# Mutating a minibinder against a Neisseriaceae thioesterase domain-containing protein

Target, a thioesterase domain-containing protein from Neisseriaceae (possibly one domain of it): MSSPFILSPELTAEAAKLIPYTAFIGLQCGESNGHPLFALPYKRENIGNIFLPALHGGMLGGFIESCAVLFLYRQAGLAELPKMIDLSLDYLRSGKPETTYARCALTRQGSRIANVAVEAWQSDPAKPIVVARCHFQMPAAQ

Starting minibinder: SSEELYEKVKELLREAGLGELALGAVEFFLFRGYKIIGVSMEKVEDGTYDLFVTFVKDDPEYRTYVYRNLHINPKSSKLRVHNIYEYYKN

Predicted complex (target, then binder):
């Protein structure tokens, strides 16, 4: 079941326009086996900044938040980015200087609130390094 | 000031033995343009500490202030963020 990540340059460029931070950290949008998937390649320059040696967990948090926002925006066909109400992250394992992947799932969609689950891993999708849950405020129907 | 509170965060993390993950989370929000307006730590039952940091960012395009309340629990390796949106009054 280890399907390869297939990069979507179009979706990646869209993410950079919507959330400029994603371009800075190198967030990639794509798919695996027909399902949306996100990747955060390991970048040396991200580590050479004063933020980045301390940041692997913080950068993972930002990566995961961005993934959840982009996933919901696209999955629900929204006209604007949804507003995050809260985010809970459980750091299960230390990250390594490797590409990190994330998968999102819409676990509940009400008229005003949506719940998105995120799992992130590096080498083994059965051993996530972070799991997260996000609640979003859905924009009014437009 | 946000800069003074950031130095306080670094000092509190050093005293508590909390690692680079906690500092990285705070720095992530600062990089995104948030400012720190409150910092506290609470000693919990097992002798470790919870770190609480409150951030704010003014978003005039949407006429709102976004408050982010960050809670880091080092024992459970959990990070929680709760946002409060305060809309401009006109």
């Amino acid at each position: 079941m280890s399907s390869p990540f297939i990069l979507s340059p179009e979706l990646t460029a869209e993410a950079a326009k919507l959330i400029p931070y994603t371009a800075f950290i190198g967030l990639q949008c794509g798919e695996s086996n027909g399902h949306p998937l996100f990747a955060l390649p390991y970048k040396r320059e991200n580590i050479g900044n004063i933020f980045l040696p301390a940041l692997h967990g913080g950068m993972l948090g930002g990566f995961i938040e961005s993934c959840a926002v982009l996933f919901l925006y696209r999955q629900a066909g929204l006209a604007e980015l949804p507003k995050m109400i809260d985010l809970s992250l459980d750091y299960l394992r230390s990250g390594k200087p490797e590409t990190t992947y994330a998968r999102c799932a819409l676990t509940r969609q009400g008229s005003r609130i949506a719940n998105v689950a995120v799992e992130a891993w590096q080498s083994d999708p059965a051993k996530p390094i972070v799991v997260a849950r996000c609640h979003f405020q859905m924009p009014a129907a437009q | 000031s946000s800069e003074e509170l950031y130095e306080k965060v670094k000092e509190l993390l050093r005293e508590a033995g909390l690692g680079e993950l906690a500092l990285g989370a705070v720095e992530f929000f600062l990089f995104r343009g948030y400012k720190i307006i409150g910092v506290s730590m609470e000693k919990v039952e097992d002798g470790t500490y919870d770190l609480f940091v409150t951030f704010v960012k003014d978003d005039p395009e949407y006429r709102t202030y976004v408050y982010r309340n960050l809670h880091i629990n080092p024992k459970s390796s959990k990070l929680r963020v709760h946002n409060i949106y305060e809309y401009y009054k006109n």

Binder strand 4 paired with the target strand running from K83 to Y91. Binder helix 2 lay against target Y21, F24 and the region around G58, and binder arginines reached target E65. All structures and binding effects here were computed, so they are informed guesses and not measurements.

Each trial was compared with the parent sequence, the best design up to that point. All mutations were in the binder.

## Trial 1: E20K and Y85H

Binder E20, in helix 2, touched target A54. Binder Y85, in strand 4, lay against target K83 and M84 and hydrogen-bonded to the M84 backbone. For this variant, the interface was predicted to bind far worse. No reliable pose emerged, and the two mutations' effects could not be separated.

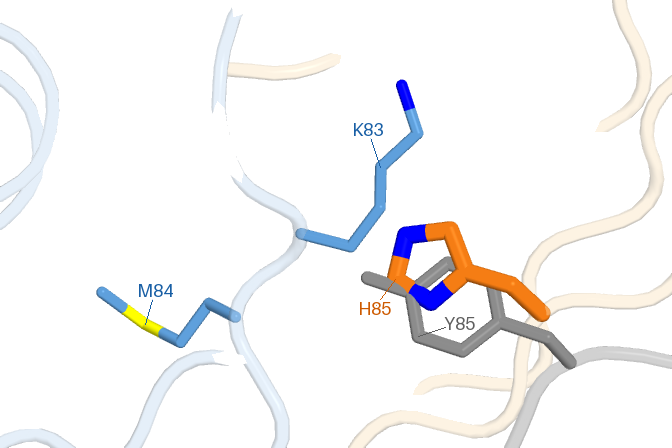
Y85H beside target K83 and M84, with the old side chain gray, the new one orange and target residues blue. Only one of the repeated predictions is pictured each time, with dashes for its possible hydrogen bonds; a bond that most other predictions lack is treated as absent in the text.

## Trial 2: F28L

Binder F28, in helix 2, rested on target Y21, G58 and G62. F28L left the binder's predicted potency about unchanged. Leucine touched target G58 and M59, while binder H82 gained a hydrogen bond to the target I85 backbone, perhaps offsetting the lost ring. The parent sequence stayed.

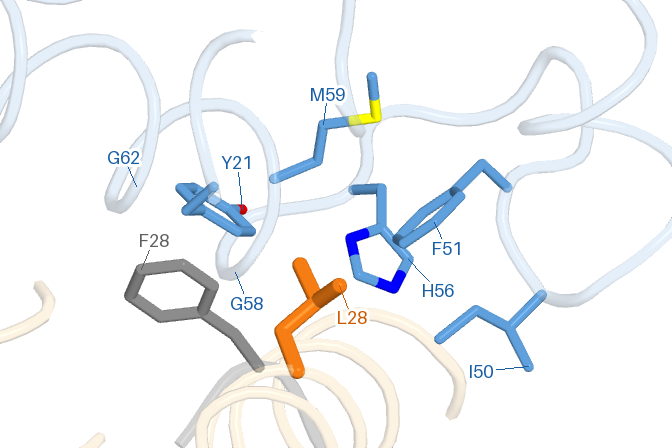
F28L among target Y21, G58, M59 and G62.

## Trial 3: H71L and Y85F

Binder H71, in strand 3, had no lasting target contact, while Y85 held target K83 and M84. Against the parent sequence, the variant was predicted to bind far more weakly. It could not be placed reliably. Losing the tyrosine hydroxyl was a plausible cause, though H71L may have contributed.

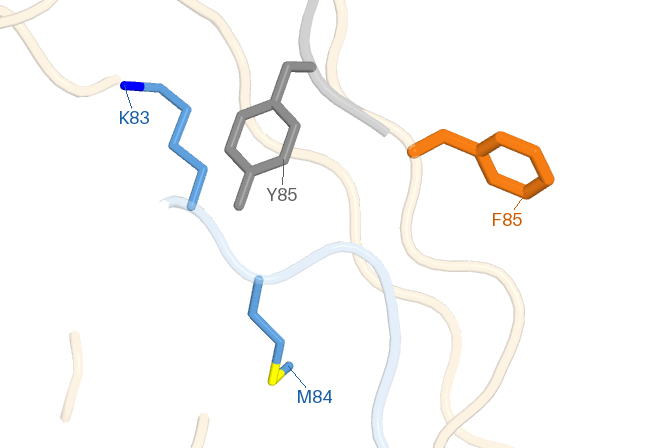
Y85F laid onto the parent's pose, beside target K83 and M84.

## Trial 4: R32Y and L79W

Binder R32, in helix 2, formed a salt bridge with target E65. Binder L79, in strand 4, touched target L89 and Y91. The pair hardly moved predicted binding and was not kept. Y32 reached target I19, P20, L81 and the L18 backbone, while W79 kept leucine's contacts and added target G61. New packing may have balanced the lost salt bridge.

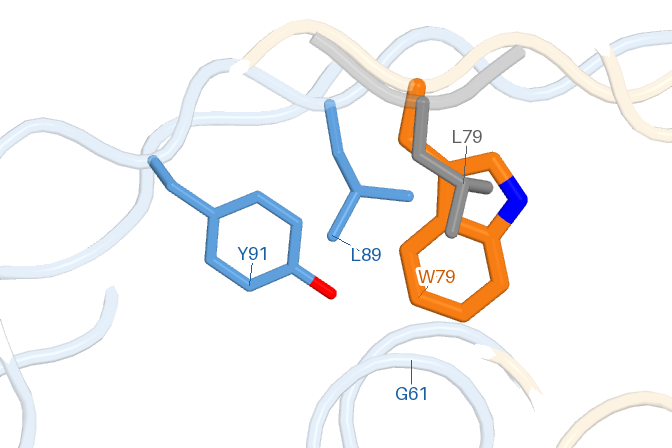
L79W with target G61, L89 and Y91.

## Trial 5: Y85M

This mutation replaced the binder tyrosine lying on target K83 and M84. The computed verdict was a probable large loss in affinity. No dependable pose remained, suggesting that a flexible hydrophobic chain could not stand in for the ring and its hydroxyl.

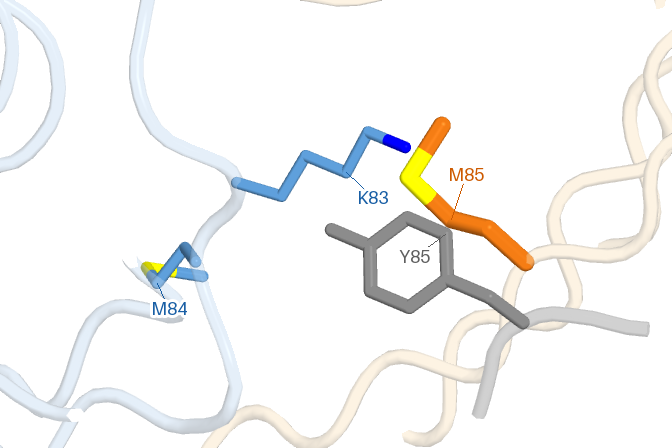
Y85M next to target K83 and M84.

## Trial 6: N83G

Binder N83, in strand 4, touched target M84, hydrogen-bonded to its backbone and paired with target I85. For N83G, the modelled interface bound far worse. The pose became uncertain. Glycine has no side chain and favors strands poorly, so it probably loosened the pairing as well.

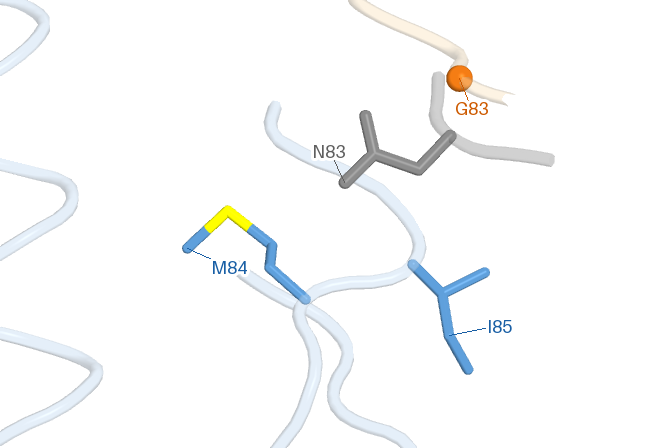
N83G beside target M84 and I85.

## Trial 7: F31Y

Binder F31, in helix 2, leaned on target F24. F31Y rendered the binder neither more nor less potent in the prediction and was not kept. Tyrosine preserved the aromatic contact, apparently with room for its hydroxyl, although binder K78 lost its salt bridge to target D90.

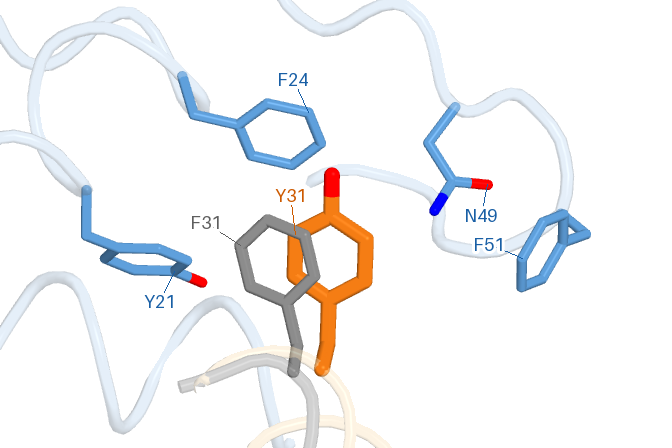
F31Y with target Y21, F24, N49 and F51.

## Trial 8: R80L and V81N

In binder strand 4, R80 touched target S88, and V81 paired with the backbone of target L87. Compared with the parent sequence, the variant was expected to bind far more weakly. It had no trustworthy pose. Trading strand-favoring valine for polar asparagine may have disturbed the pairing, but neither mutation was tested alone.

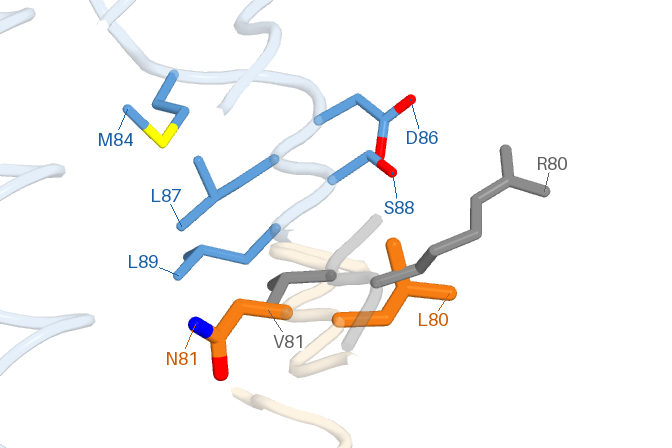
R80L and V81N opposite target M84, D86, L87, S88 and L89.

## Trial 9: F31Y and L79A

Binder F31 contacted target F24, and binder L79 contacted target L89 and Y91. The combination made little difference to predicted binding, so the parent sequence stayed. Y31 still met target F24. A79 lost the packing but kept its backbone hydrogen bond to target L89, suggesting that the side chain was dispensable here.

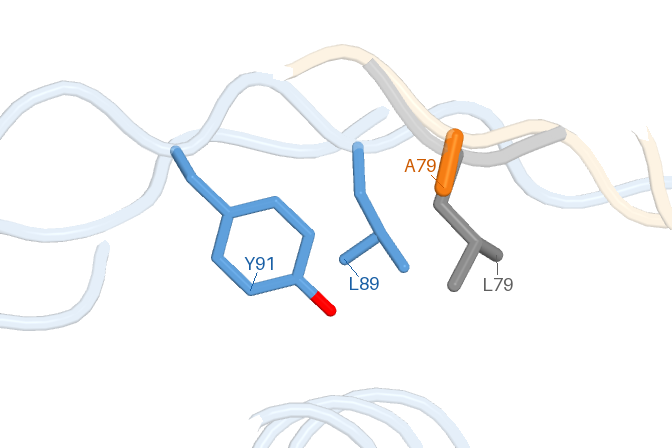
L79A beside target L89 and Y91.

## Trial 10: Y85F

This mutation removed only the hydroxyl from binder Y85, which hydrogen-bonded to the target M84 backbone. The prediction read as a probable loss in affinity. The pose shifted, F85 touched only target K83, and binder R32 lost its salt bridge, despite some new helix 2 contacts. The hydroxyl likely anchored this end of the strand. The larger loss in trial 3 suggested that H71L had added harm there.

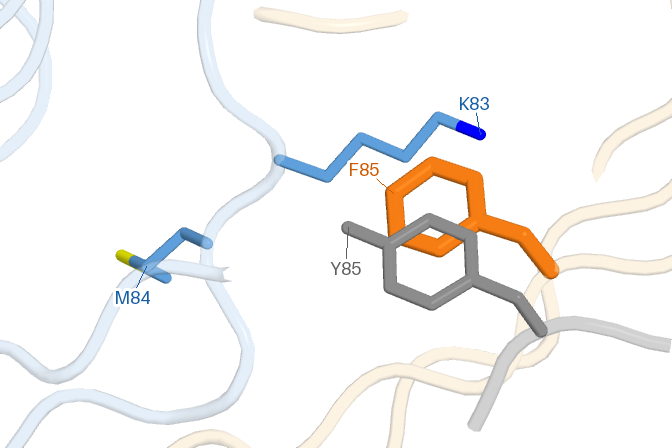
Y85F with target K83 and M84.

## Trial 11: E27R

Binder E27, in helix 2, made no consistent target contact. For E27R, the interface was predicted to bind about the same, and the mutation was dropped. Arginine only grazed target L52, probably too lightly for the charge reversal to matter.

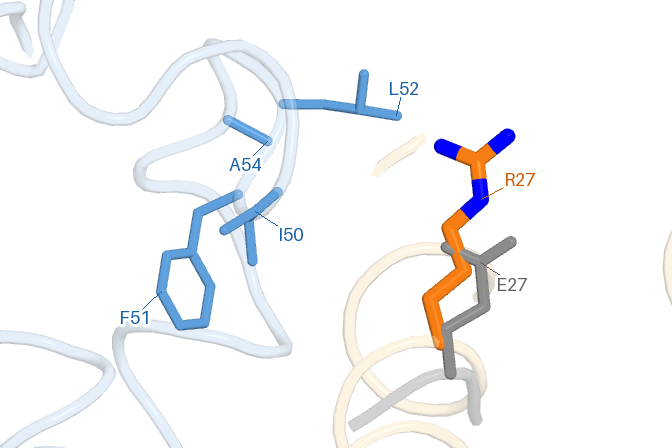
E27R near target I50, F51, L52 and A54.

## Trial 12: Y85Q

Glutamine replaced the binder tyrosine resting on target K83 and M84. Y85Q rendered the binder far less potent in the model. No convincing pose was found. An amide can donate hydrogen bonds, but it presumably lacked the reach and flat packing surface of tyrosine.

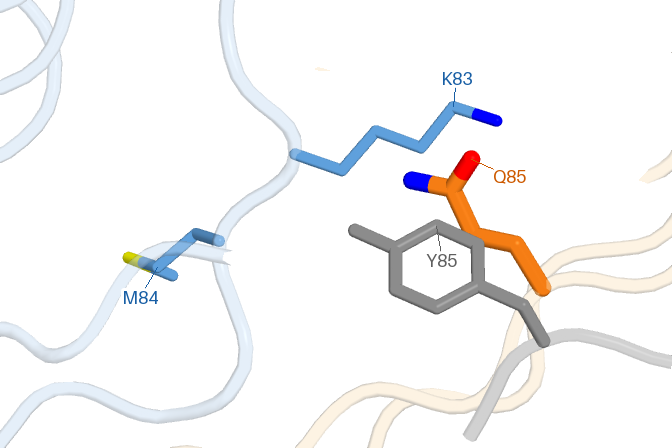
Y85Q beside target K83 and M84.

## Trial 13: E20P and F28R

Binder E20 touched target A54, and binder F28 covered target Y21, G58 and G62. Relative to the parent sequence, predicted binding was weaker. In a shifted pose, P20 made a backbone hydrogen bond with target G58, and R28 touched target Y21 and formed a salt bridge with E65. Binder R32 lost its own bridge to that glutamate, so one ion pair may merely have replaced another while strand 4 lost packing on target M84 and Y91.

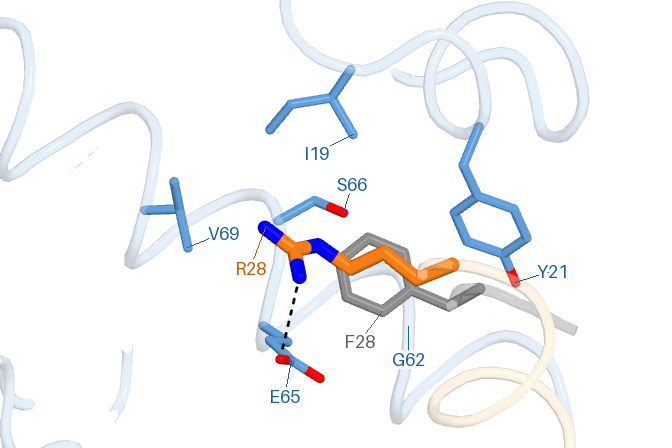
F28R near target Y21, G62 and E65, with the old binder laid onto the new pose.

## Trial 14: E20D

Binder E20 lay against target A54. Shortening it did not appreciably move predicted binding, and the parent sequence stayed. Aspartate kept both charge and contact, so the extra length seemed unnecessary.

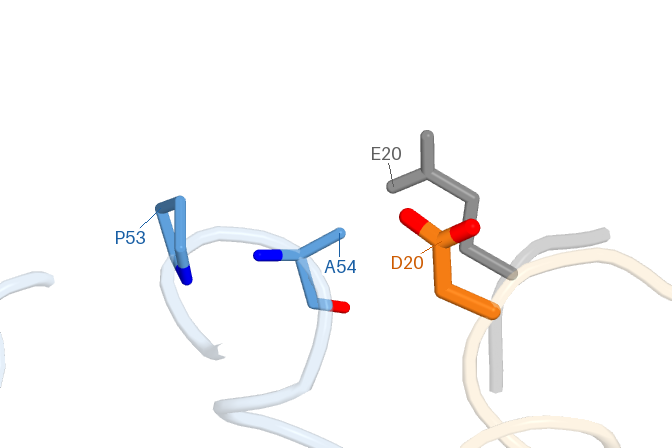
E20D beside target P53 and A54.

## Trial 15: A25V

Binder A25, in helix 2, only brushed target G58. The computed verdict was a probable large gain in affinity, and A25V entered the parent sequence. Valine lightly touched target G57, G58 and Y91, while binder R80 gained a salt bridge to target D90 and a hydrogen bond to the L89 backbone. The added bulk may have seated the helix and strand better, though such light contacts did not fully explain the gain.

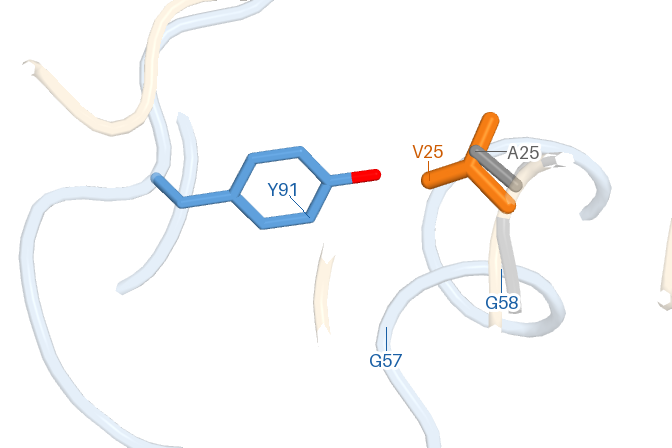
A25V with target G57, G58 and Y91.

## Trial 16: F28L

In the new parent sequence, binder F28 contacted target Y21, I25, G58, M59 and G62. For F28L, the interface was predicted to bind far worse. Leucine retained only target Y21 and G58, and binder R80 lost its bonds to target S88, L89 and D90. The ring was more enclosed than in trial 2, which perhaps made it harder to replace.

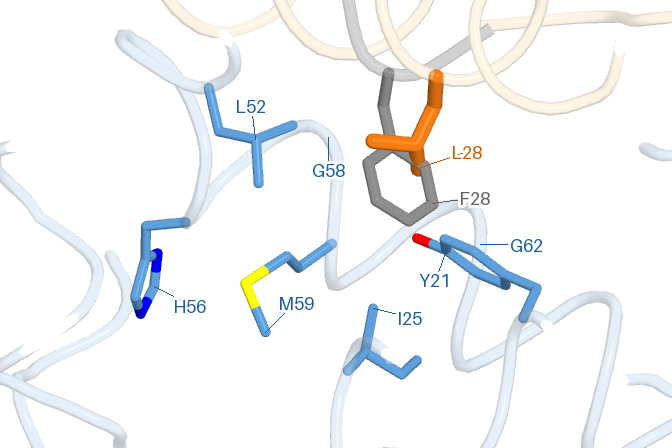
F28L among target Y21, I25, G58, M59 and G62.

## Trial 17: R68K and V81K

Binder R68, in strand 3, formed a salt bridge with target E65. Binder V81 touched target M84 and paired with L87. Together the mutations made the binder far less potent in the prediction. The pose was unresolved. R68K conserved the charge, so lysine at hydrophobic position 81 was the likelier cause, consistent with trial 8 but unproven.

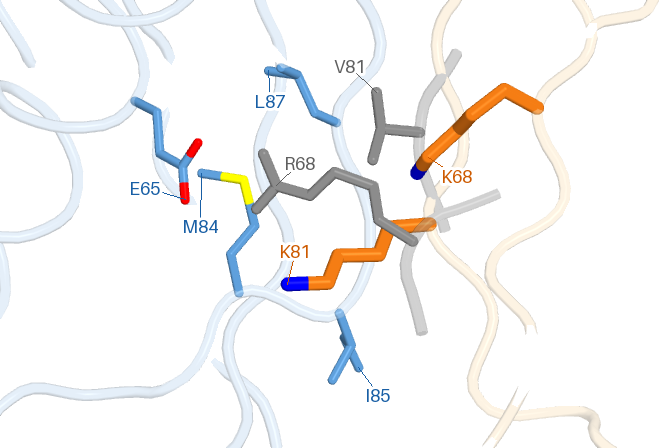
R68K and V81K with target E65, M84, I85 and L87.

## Trial 18: G19I and F29E

Neither G19 nor F29, both in binder helix 2, held a stable target contact. Against the parent sequence, the variant was predicted to bind more tightly, and both mutations were carried forward. I19 grazed target G58, and E29 sat near the like-charged target E65, neither of which explained the gain. However, binder E20 and L21 gained backbone hydrogen bonds to target L60 and G61, respectively, and L21 settled against L60. This reseating may have outweighed binder R80's lost bonds to target S88, L89 and D90, but neither mutation could be credited alone.

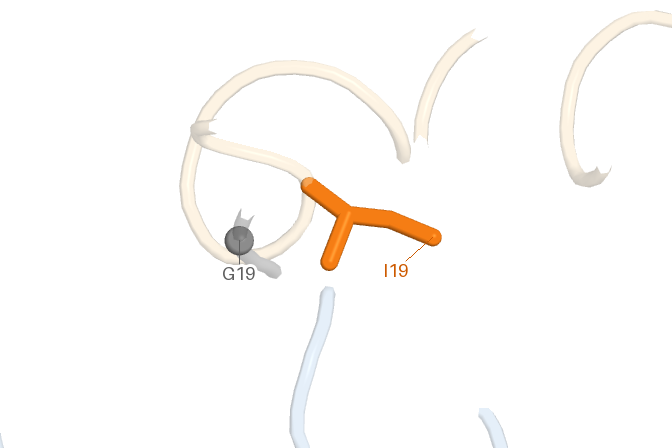
G19I with the old binder laid onto the new pose and no target residue near enough to draw.

## Trial 19: F28L and S77Q

Binder F28 now touched target I19, Y21, E65 and S66. Binder S77, in strand 4, lay against target Y91 and paired with its backbone. The pair left predicted binding about the same and was not kept. L28 retained target Y21 and E65, and Q77 preserved serine's contacts. Binder L21 gained a hydrogen bond to target Y91, but the links from binder E20 and L21 to target L60 and G61 were lost. The cost of F28L seemed to depend on its surroundings, though S77Q may have compensated.

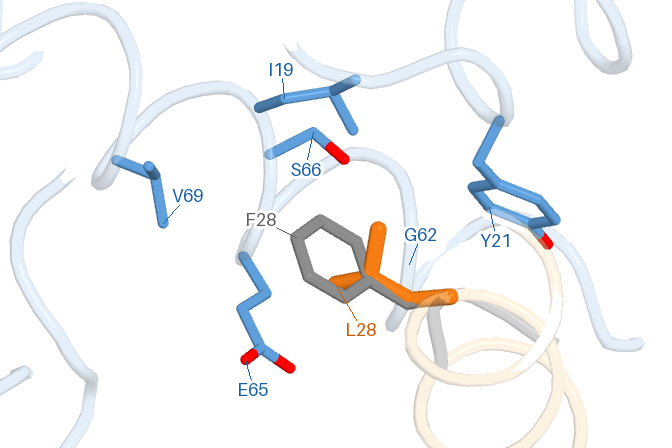
F28L near target I19, Y21, E65 and S66.

## Final design: G19I, A25V and F29E

The best design came from trial 18 and was predicted to bind far better than the start, with a confidently modelled interface.

Final sequence: SSEELYEKVKELLREAGLIELALGVVEFELFRGYKIIGVSMEKVEDGTYDLFVTFVKDDPEYRTYVYRNLHINPKSSKLRVHNIYEYYKN

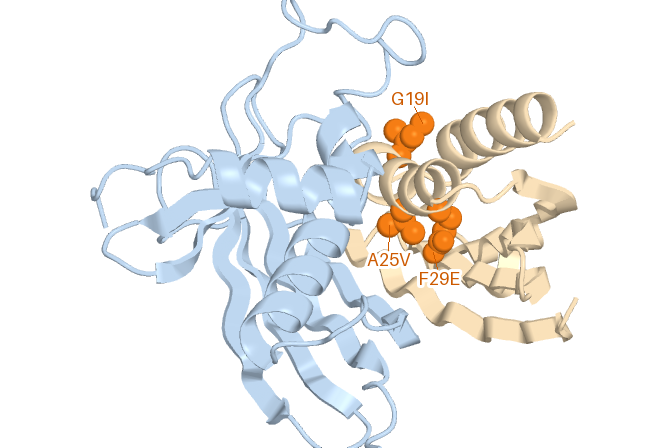
The final complex, with the target pale blue, the binder pale orange and side chains differing from the start as orange spheres.

The predictions favored a binder strand paired along target I85 to Y91 through binder positions 77, 79, 81 and 83. They preferred tyrosine at 85, with both ring and hydroxyl, asparagine at 83 for bonding to the target M84 backbone, and probably a hydrophobic residue at 81. Positions 77 and 79 appeared tolerant in paired mutations that preserved their backbone bonds.

On binder helix 2, they favored valine over alanine at 25, and I19 together with E29, with the helix backbone close to target G58, L60 and G61. Phenylalanine was the safest choice at 28, and either phenylalanine or tyrosine at 31 suited target F24. Binder R68 and K78 supplied salt bridges to target E65 and D90. The predictions argued against replacing binder Y85, putting glycine at 83 and, less certainly, placing polar or charged side chains at 81.